User: A tyrosine in a loop near the target's C-terminus marks the site for this nanobody. The target is a DUF1653 domain-containing protein from Bacillota, possibly a single domain of it.

Target: MSNEIKVQRPYRHFKGNLYYVHSIVKHSETGEELVSYQMLYPPYDMYVRPLKMFQEKVEEGREDNITNQVYRFELYTGK

Starting nanobody: QVQLVESGGGLVQAGGSLRLSCAASGDDVSSFAMGWYRQAPGKQRELVAAIDSDGSTEYGDFVKGRFTISRGNAKNTVYLQMNSLSVEDTAVYYCAAGVWWRGRFIAFYWGQGTQVTVSS

In silico complex, binder last:
């Protein structure tokens, strides 16, 4: 099972909102990999999230999984 | 990663025509929407035309039927046929690729641009 994260690509969150993944960066003190990403809707904030957390599946039974996604963030290619 | 390379720009007389080409390479390029933006000095970049993977198109208001966007059979190349050019069309034209989301074209990838200069 591999959910390899592609940088410089849009990703859809399971609640339907779109984000752009800029890069994977490393925490300078702990070595932890973090995904750097940005909201594609107002207010367009930048975020980081641990790579392993970014790669997680949606918990079973979530009523707010309106996209019916397997992963919390999935590569978005359109429509 | 996605790379976009424009060609076909140059100098043209008013009333003339030009055809721009853009070649895309990289992962999943055939599924992306593609389009053209332009930017004249001191002005904001503005949408000229976009075409999605199913062939649907969108044009900027200033186009007024003069330009036509089309996509090659392999879907990794787009063309902009520009007719009835005027001095006001002078700009750098950028190829762009992205997605349609919530009723709009969102461009993520940009070419380096090709200059179009329309002389009177």
């Amino acid at each position: 099972m591999s959910n390899e994260i592609k940088v410089q690509r849009p990703y859809r969150h399971f609640k339907g909102n779109l984000y752009y993944v800029h890069s994977i960066v490393k925490h300078s003190e702990t070595g932890e990999e973090l995904v750097s990403y940005q909201m594609l809707y107002p207010p367009y904030d930048m975020y980081v999230r641990p790579l392993k957390m970014f790669q997680e599946k949606v918990e079973e039974g979530r009523e707010d999984n309106i996209t019916n996604q397997v992963y919390r963030f999935e590569l978005y290619t359109g429509k | 990663q996605v790379q976009l390379v424009e060609s076909g720009g140059g100098l043209v007389q008013a009333g003339g025509s030009l055809r721009l080409s853009c070649a895309a390479s990289g992962d999943d390029v055939s599924s992306f929407a593609m389009g053209w933006y332009r930017q004249a000095p001191g002005k904001q970049r503005e949408l000229v035309a976009a075409i999605d993977s199913d062939g649907s198109t969108e044009y900027g208001d200033f186009v007024k039927g003069r330009f036509t966007i089309s996509r090659g059979n392999a879907k990794n190349t787009v063309y902009l046929q520009m007719n009835s050019l005027s001095v006001e069309d002078t700009a750098v034209y950028y190829c762009a690729a992205g997605v349609w989301w919530r009723g709009r074209f969102i461009a993520f990838y940009w070419g380096q641009g090709t200059q179009v200069t329309v002389s009177s």

How do the two meet?

Expert: Every structure and outcome here is a model's prediction, with nothing measured in an assay. Numbering each chain sequentially, that tyrosine is target Tyr76. The binder's CDR3 lies against it and the neighbouring strands, while CDR1 reaches target Arg9 and CDR2 reaches target Lys79. Each trial is compared with the current lead, initially the starting nanobody.

User: What does D52E do in CDR2?

Expert: It is predicted to be neutral and is not kept. Binder Asp52 forms a salt bridge with target Lys79, whereas the longer glutamate only grazes the lysine. That bridge therefore seems to contribute little.

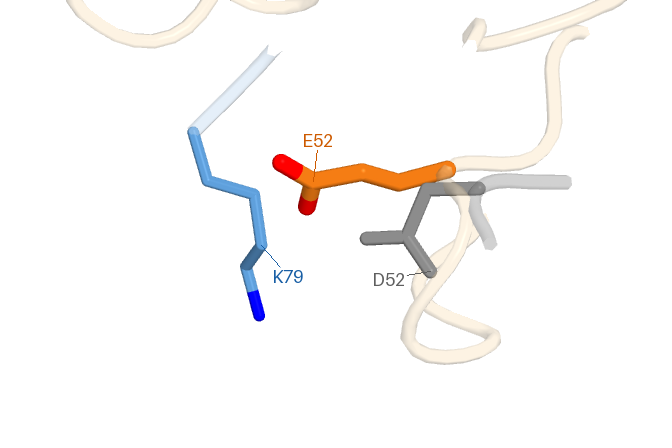
D52E beside target Lys79, with the old side chain gray, the new one orange and the target residue blue. Here and below, any dashes link polar atoms that lie close in one sampled model; the discussion ignores those that don't recur across predictions.

User: And D27L, in CDR1?

Expert: This variant is predicted to bind far more weakly. Binder Asp27 only brushes target Arg9, and the leucine variant cannot be placed reliably, so the contacts do not explain the drop. A hydrophobic side chain may suit this polar edge poorly.

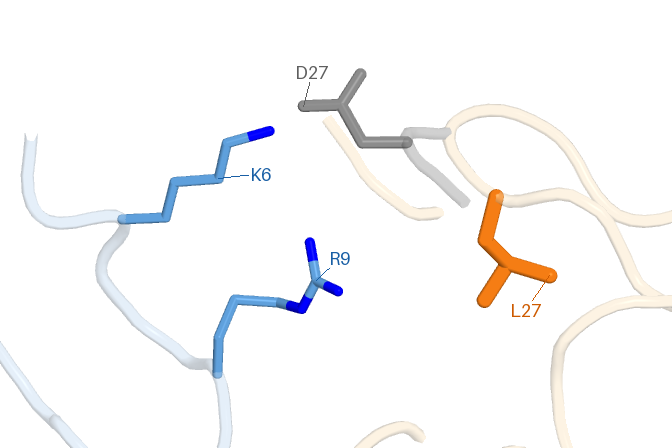
D27L laid onto the earlier design's pose, with target Lys6 and Arg9.

User: What about D54W, in CDR2?

Expert: The mutation is predicted to be strongly deleterious. It removes the salt bridge from binder Asp54 to target Lys79, and no dependable binding geometry emerges. The indole's bulk could matter as much as the lost charge, or more.

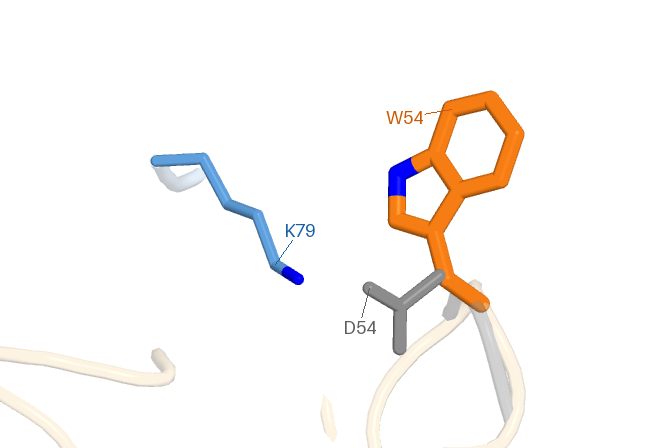
D54W superimposed on the earlier design's pose, near target Lys79.

User: How does R102Y fare in CDR3?

Expert: It is predicted to bind much more weakly. Binder Arg102 hydrogen-bonds to target Asn17, while the tyrosine's placement is uncertain. A rigid aromatic ring may be a poor substitute for a flexible, charged side chain at this polar spot.

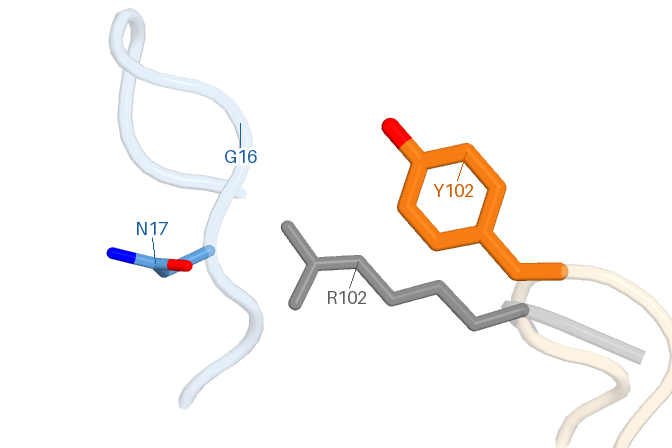
R102Y with target Gly16 and Asn17.

User: What happens with W100F, in the same loop?

Expert: The change is predicted to be neutral, so the current lead stays. Binder Trp100 uses its backbone to hydrogen-bond to target Tyr76, whereas Phe100 makes only glancing contact with target Tyr76 and Gly78. The large indole itself appears dispensable.

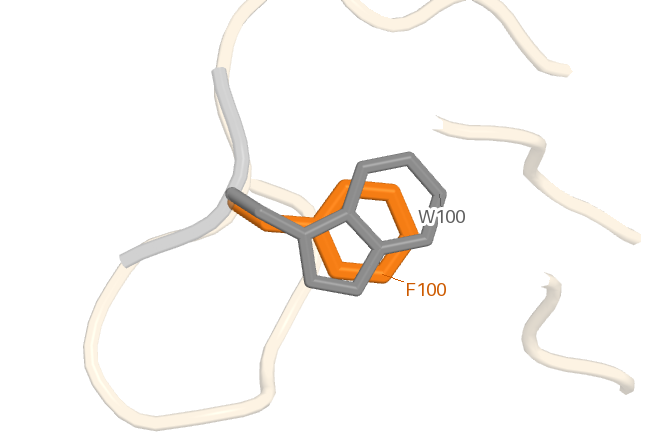
W100F, with no target residue close enough to be drawn.

User: What about S31R/Y109R, spanning CDR1 and CDR3?

Expert: Together they are predicted to be deleterious. In the current lead, binder Ser31 lightly touches target Thr77, and binder Tyr109 hydrogen-bonds to the backbone of target Gln8. The variant's arrangement is unresolved. Added positive charge near target Arg9 may be unfavourable, but neither mutation can be blamed individually.

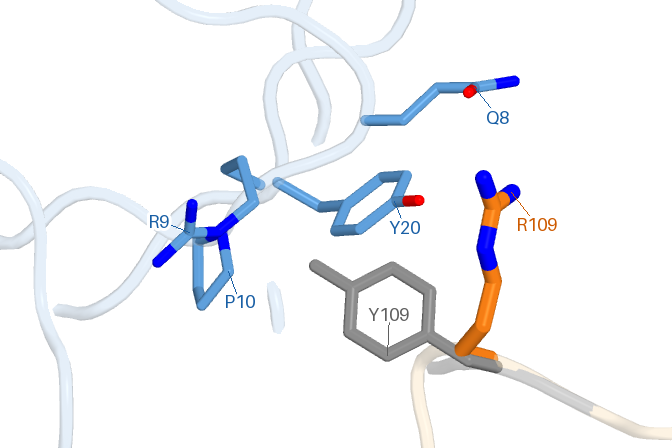
Y109R laid onto the earlier design's pose, with target Gln8, Arg9, Pro10 and Tyr20.

User: And W101V, in CDR3?

Expert: With valine, the nanobody is predicted to bind far more weakly. Binder Trp101 rests against target Asn17, Leu18 and Tyr76. The variant has no trustworthy placement, but a small branched side chain probably cannot span the surface that the indole covers.

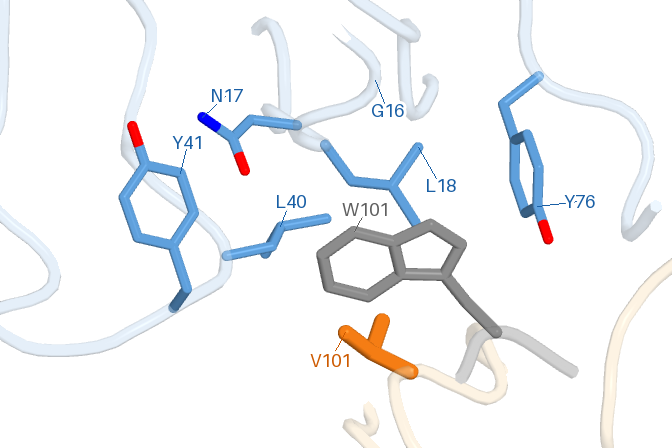
W101V among target Gly16, Asn17, Leu18, Leu40, Tyr41 and Tyr76.

User: What does F108M do, further along CDR3?

Expert: It is predicted to be deleterious. Binder Phe108 sits on a hydrophobic patch formed by target Pro10, Tyr20 and Leu40. Where methionine would settle is unclear. Although also hydrophobic, it lacks the flat, rigid face that plausibly suits the proline and tyrosine rings.

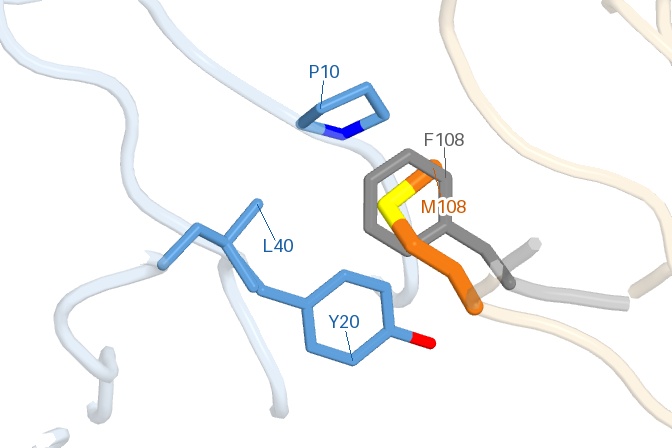
F108M with target Pro10, Tyr20 and Leu40.

User: How about D28Y/V99F, in CDR1 and CDR3?

Expert: The pair is predicted to be strongly deleterious. Binder Asp28 forms a salt bridge with target Arg9, and binder Val99 nestles against target Tyr76. The mutated complex cannot be modelled with confidence. Lost charge pairing, crowding by the phenylalanine, or both could be responsible.

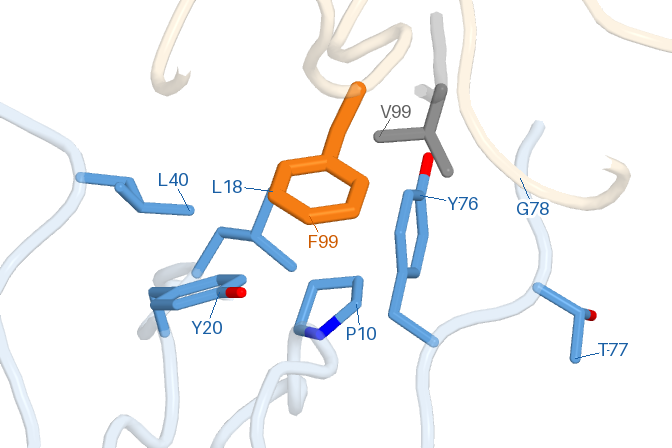
V99F among target Pro10, Leu18, Tyr20, Leu40, Tyr76, Thr77 and Gly78.

User: What happens with W100Y, in CDR3?

Expert: This variant is predicted to bind more tightly and becomes the current lead. Binder Tyr100 keeps the backbone hydrogen bond to target Tyr76. Next door, binder Trp101 gains a hydrogen bond to the backbone of target Gly16, while binder Arg102 loses its bond to target Asn17. The benefit may come from how the loop settles. Since phenylalanine is neutral here, the hydroxyl may matter, though no direct contact shows how.

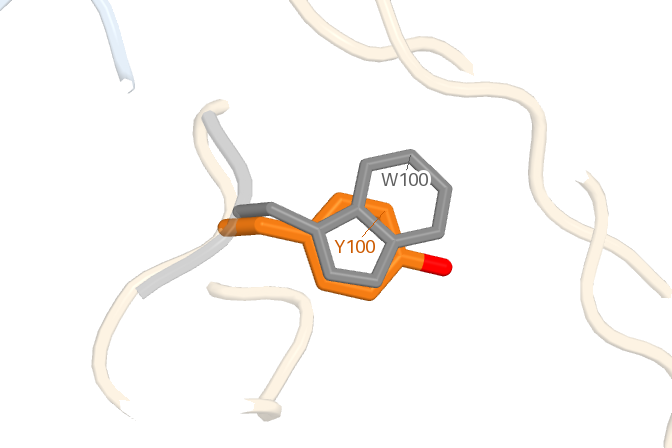
W100Y, with no target residue near enough to appear.

User: And R102T, two positions along?

Expert: It is predicted to be deleterious. Binder Arg102 now only skims target Gly16 and Asn17, and threonine makes no persistent contact. Such light contacts explain little, but with tyrosine also faring poorly, arginine's reach or charge may be useful.

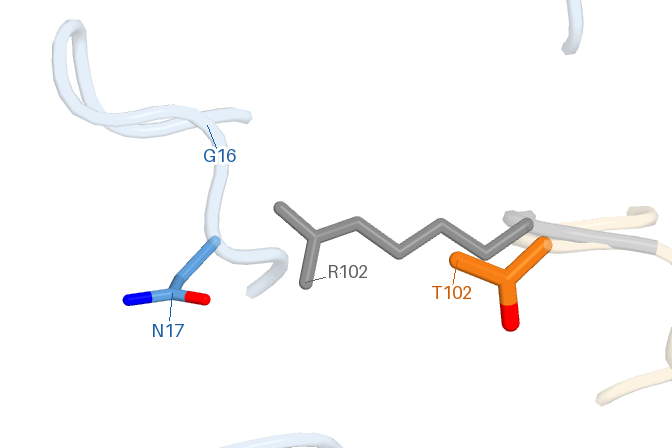
R102T with target Gly16 and Asn17.

User: What does V99L do in that loop?

Expert: The leucine variant is predicted to bind more weakly. Binder Val99 lies against target Tyr76, and its replacement leaves the binding geometry uncertain. The space may fit only a compact side chain, or valine's branching near the backbone may help shape the loop.

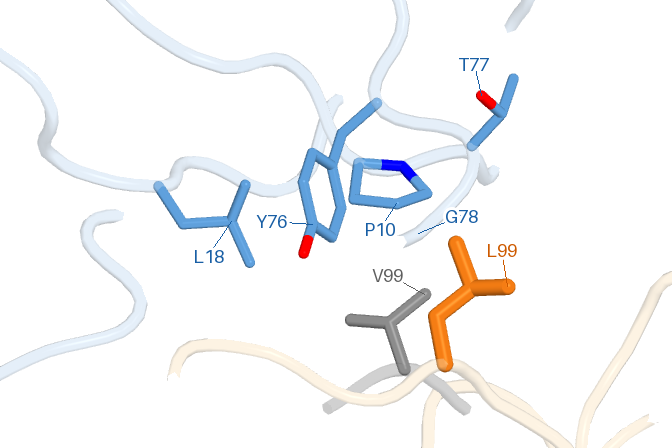
V99L with target Pro10, Leu18, Tyr76, Thr77 and Gly78.

User: And the CDR3 combination V99L/F108L?

Expert: That is predicted to be strongly deleterious. It alters both the valine against target Tyr76 and the ring against target Pro10, Tyr20 and Leu40, and yields no reliable complex. The drop exceeds that of V99L alone, suggesting that leucine, like methionine, is a poor replacement for binder Phe108.

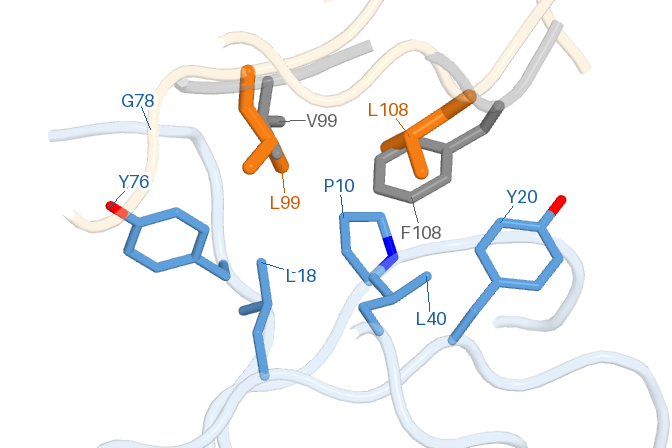
V99L/F108L with target Pro10, Leu18, Tyr20, Leu40, Tyr76 and Gly78.

User: How does Y109W fare, at the end of CDR3?

Expert: It is predicted to be beneficial and joins W100Y in the current lead. Binder Tyr109 hydrogen-bonds to the backbone of target Gln8. Trp109 instead lies against target Arg9 and Pro10 and hydrogen-bonds to target Tyr20. The indole's broad face and hydrogen-bond donor seem well matched to this spot. CDR1 also gains packing, with binder Ser31 meeting target Thr77 and binder Phe32 meeting target Pro10 and Thr77.

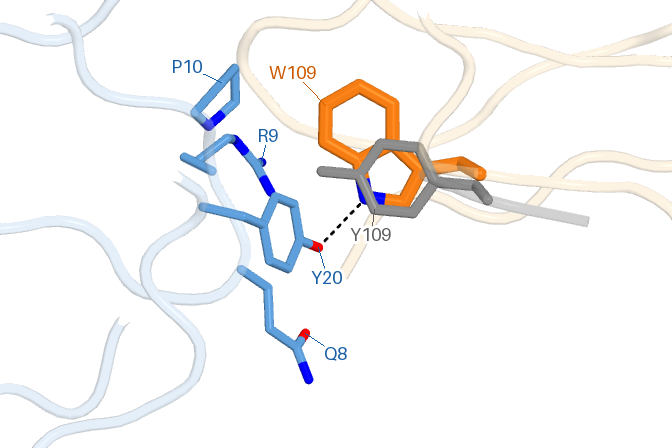
Y109W with target Gln8, Arg9, Pro10 and Tyr20.

User: What about F32Y/D54G, in CDR1 and CDR2?

Expert: The double variant is predicted to bind more tightly, and both mutations carry forward. Binder Tyr32 covers target Arg9, Pro10 and Thr77 just as phenylalanine does. Binder Gly54 gives up the aspartate's packing and salt bridge with target Lys79. Binder Phe108 also loses contact with target Leu40, and binder Trp109 with target Pro10.

These contacts do not explain the gain, and neither mutation can take sole credit. The Lys79 bridge does look expendable, which points toward bulk as the trouble with D54W.

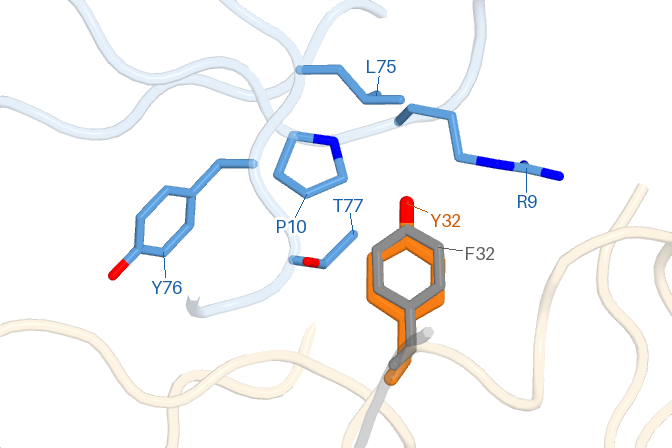
F32Y with target Arg9, Pro10, Leu75, Tyr76 and Thr77.

User: What does D27S/S31D do within CDR1?

Expert: This pair is predicted to be beneficial and enters the current lead. Binder Asp27 has by now formed a salt bridge with target Arg9, whereas Ser27 has no lasting target contact. Binder Asp31 rests against target Thr77, as the serine does. In effect a negative charge moves along the loop, though the contacts reveal neither why that helps nor which mutation matters. Position 27 may accept a small polar residue more readily than leucine.

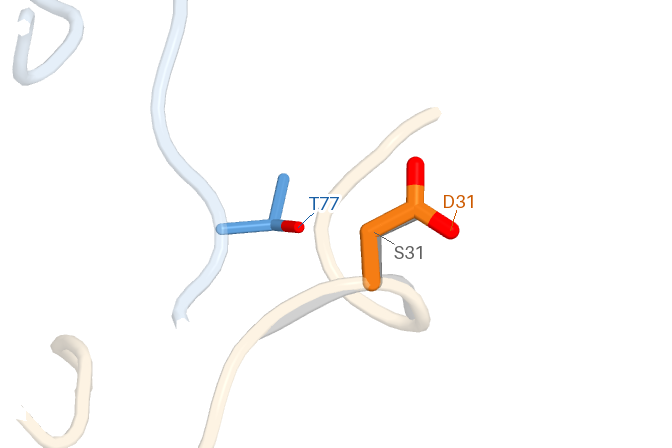
S31D beside target Thr77.

User: And W101F, in CDR3?

Expert: It is predicted to bind more weakly, so tryptophan stays. Binder Phe101 still meets target Asn17, Leu18 and Tyr76, but lacks the indole's contact with target Tyr41 and its hydrogen bond to the backbone of target Gly16. Binder Arg102 picks up a bond to that backbone, while binder Ile106 loses its packing against target Leu18. An aromatic ring alone seems insufficient, and tryptophan's size and NH group probably both count.

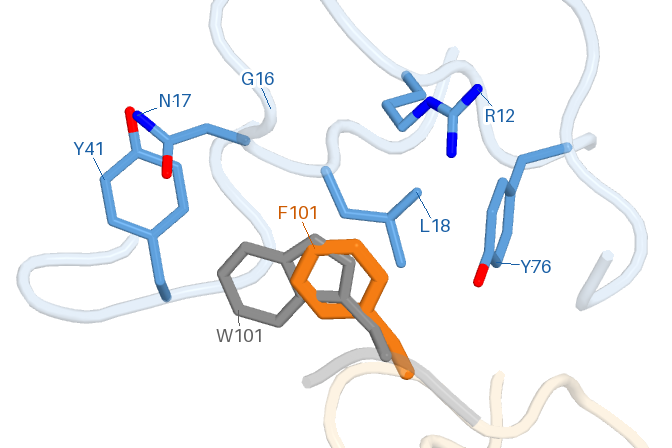
W101F with target Arg12, Gly16, Asn17, Leu18, Tyr41 and Tyr76.

User: Which design comes out best overall?

Expert: The one carrying D27S/S31D/F32Y/D54G/W100Y/Y109W. It is predicted to bind far more tightly than the start, with a confidently modelled interface.

Its sequence: QVQLVESGGGLVQAGGSLRLSCAASGSDVSDYAMGWYRQAPGKQRELVAAIDSGGSTEYGDFVKGRFTISRGNAKNTVYLQMNSLSVEDTAVYYCAAGVYWRGRFIAFWWGQGTQVTVSS

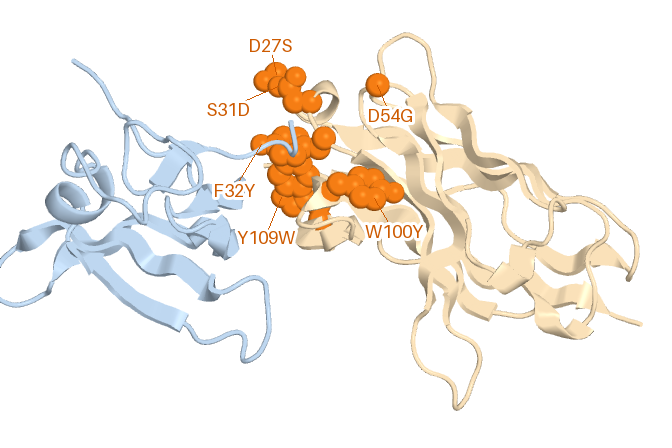
The whole final complex, with the target pale blue, the binder pale orange and side chains that differ from the start as orange spheres.

User: What does this target want from a binder?

Expert: The predictions favour a largely aromatic CDR3 fitted around target Tyr76 and the adjacent strands. Binder Val99 supplies a compact side chain against target Tyr76 and Thr77, and binder Tyr100 holds Tyr76 through its backbone. Binder Trp101 spans target Asn17, Leu18, Tyr41 and Tyr76 while hydrogen-bonding to Gly16. Hydrophobic binder Ile106 covers target Leu18 and Leu40, and binder Phe108 sets a ring against target Pro10 and Tyr20. Binder Trp109 lies along target Arg9 and hydrogen-bonds to Tyr20.

In CDR1, the favoured design pairs binder Asp28 with target Arg9 and places binder Asp31 and Tyr32 against target Thr77, though no trial isolates these positions. Salt bridges to target Lys79 appear optional.

On the binder, the predictions argue against enlarging Val99, shrinking Trp101, making position 108 aliphatic, or replacing Arg102 with tyrosine or threonine. They also disfavour leucine at 27, tryptophan at 54, and arginines at 31 and 109 together.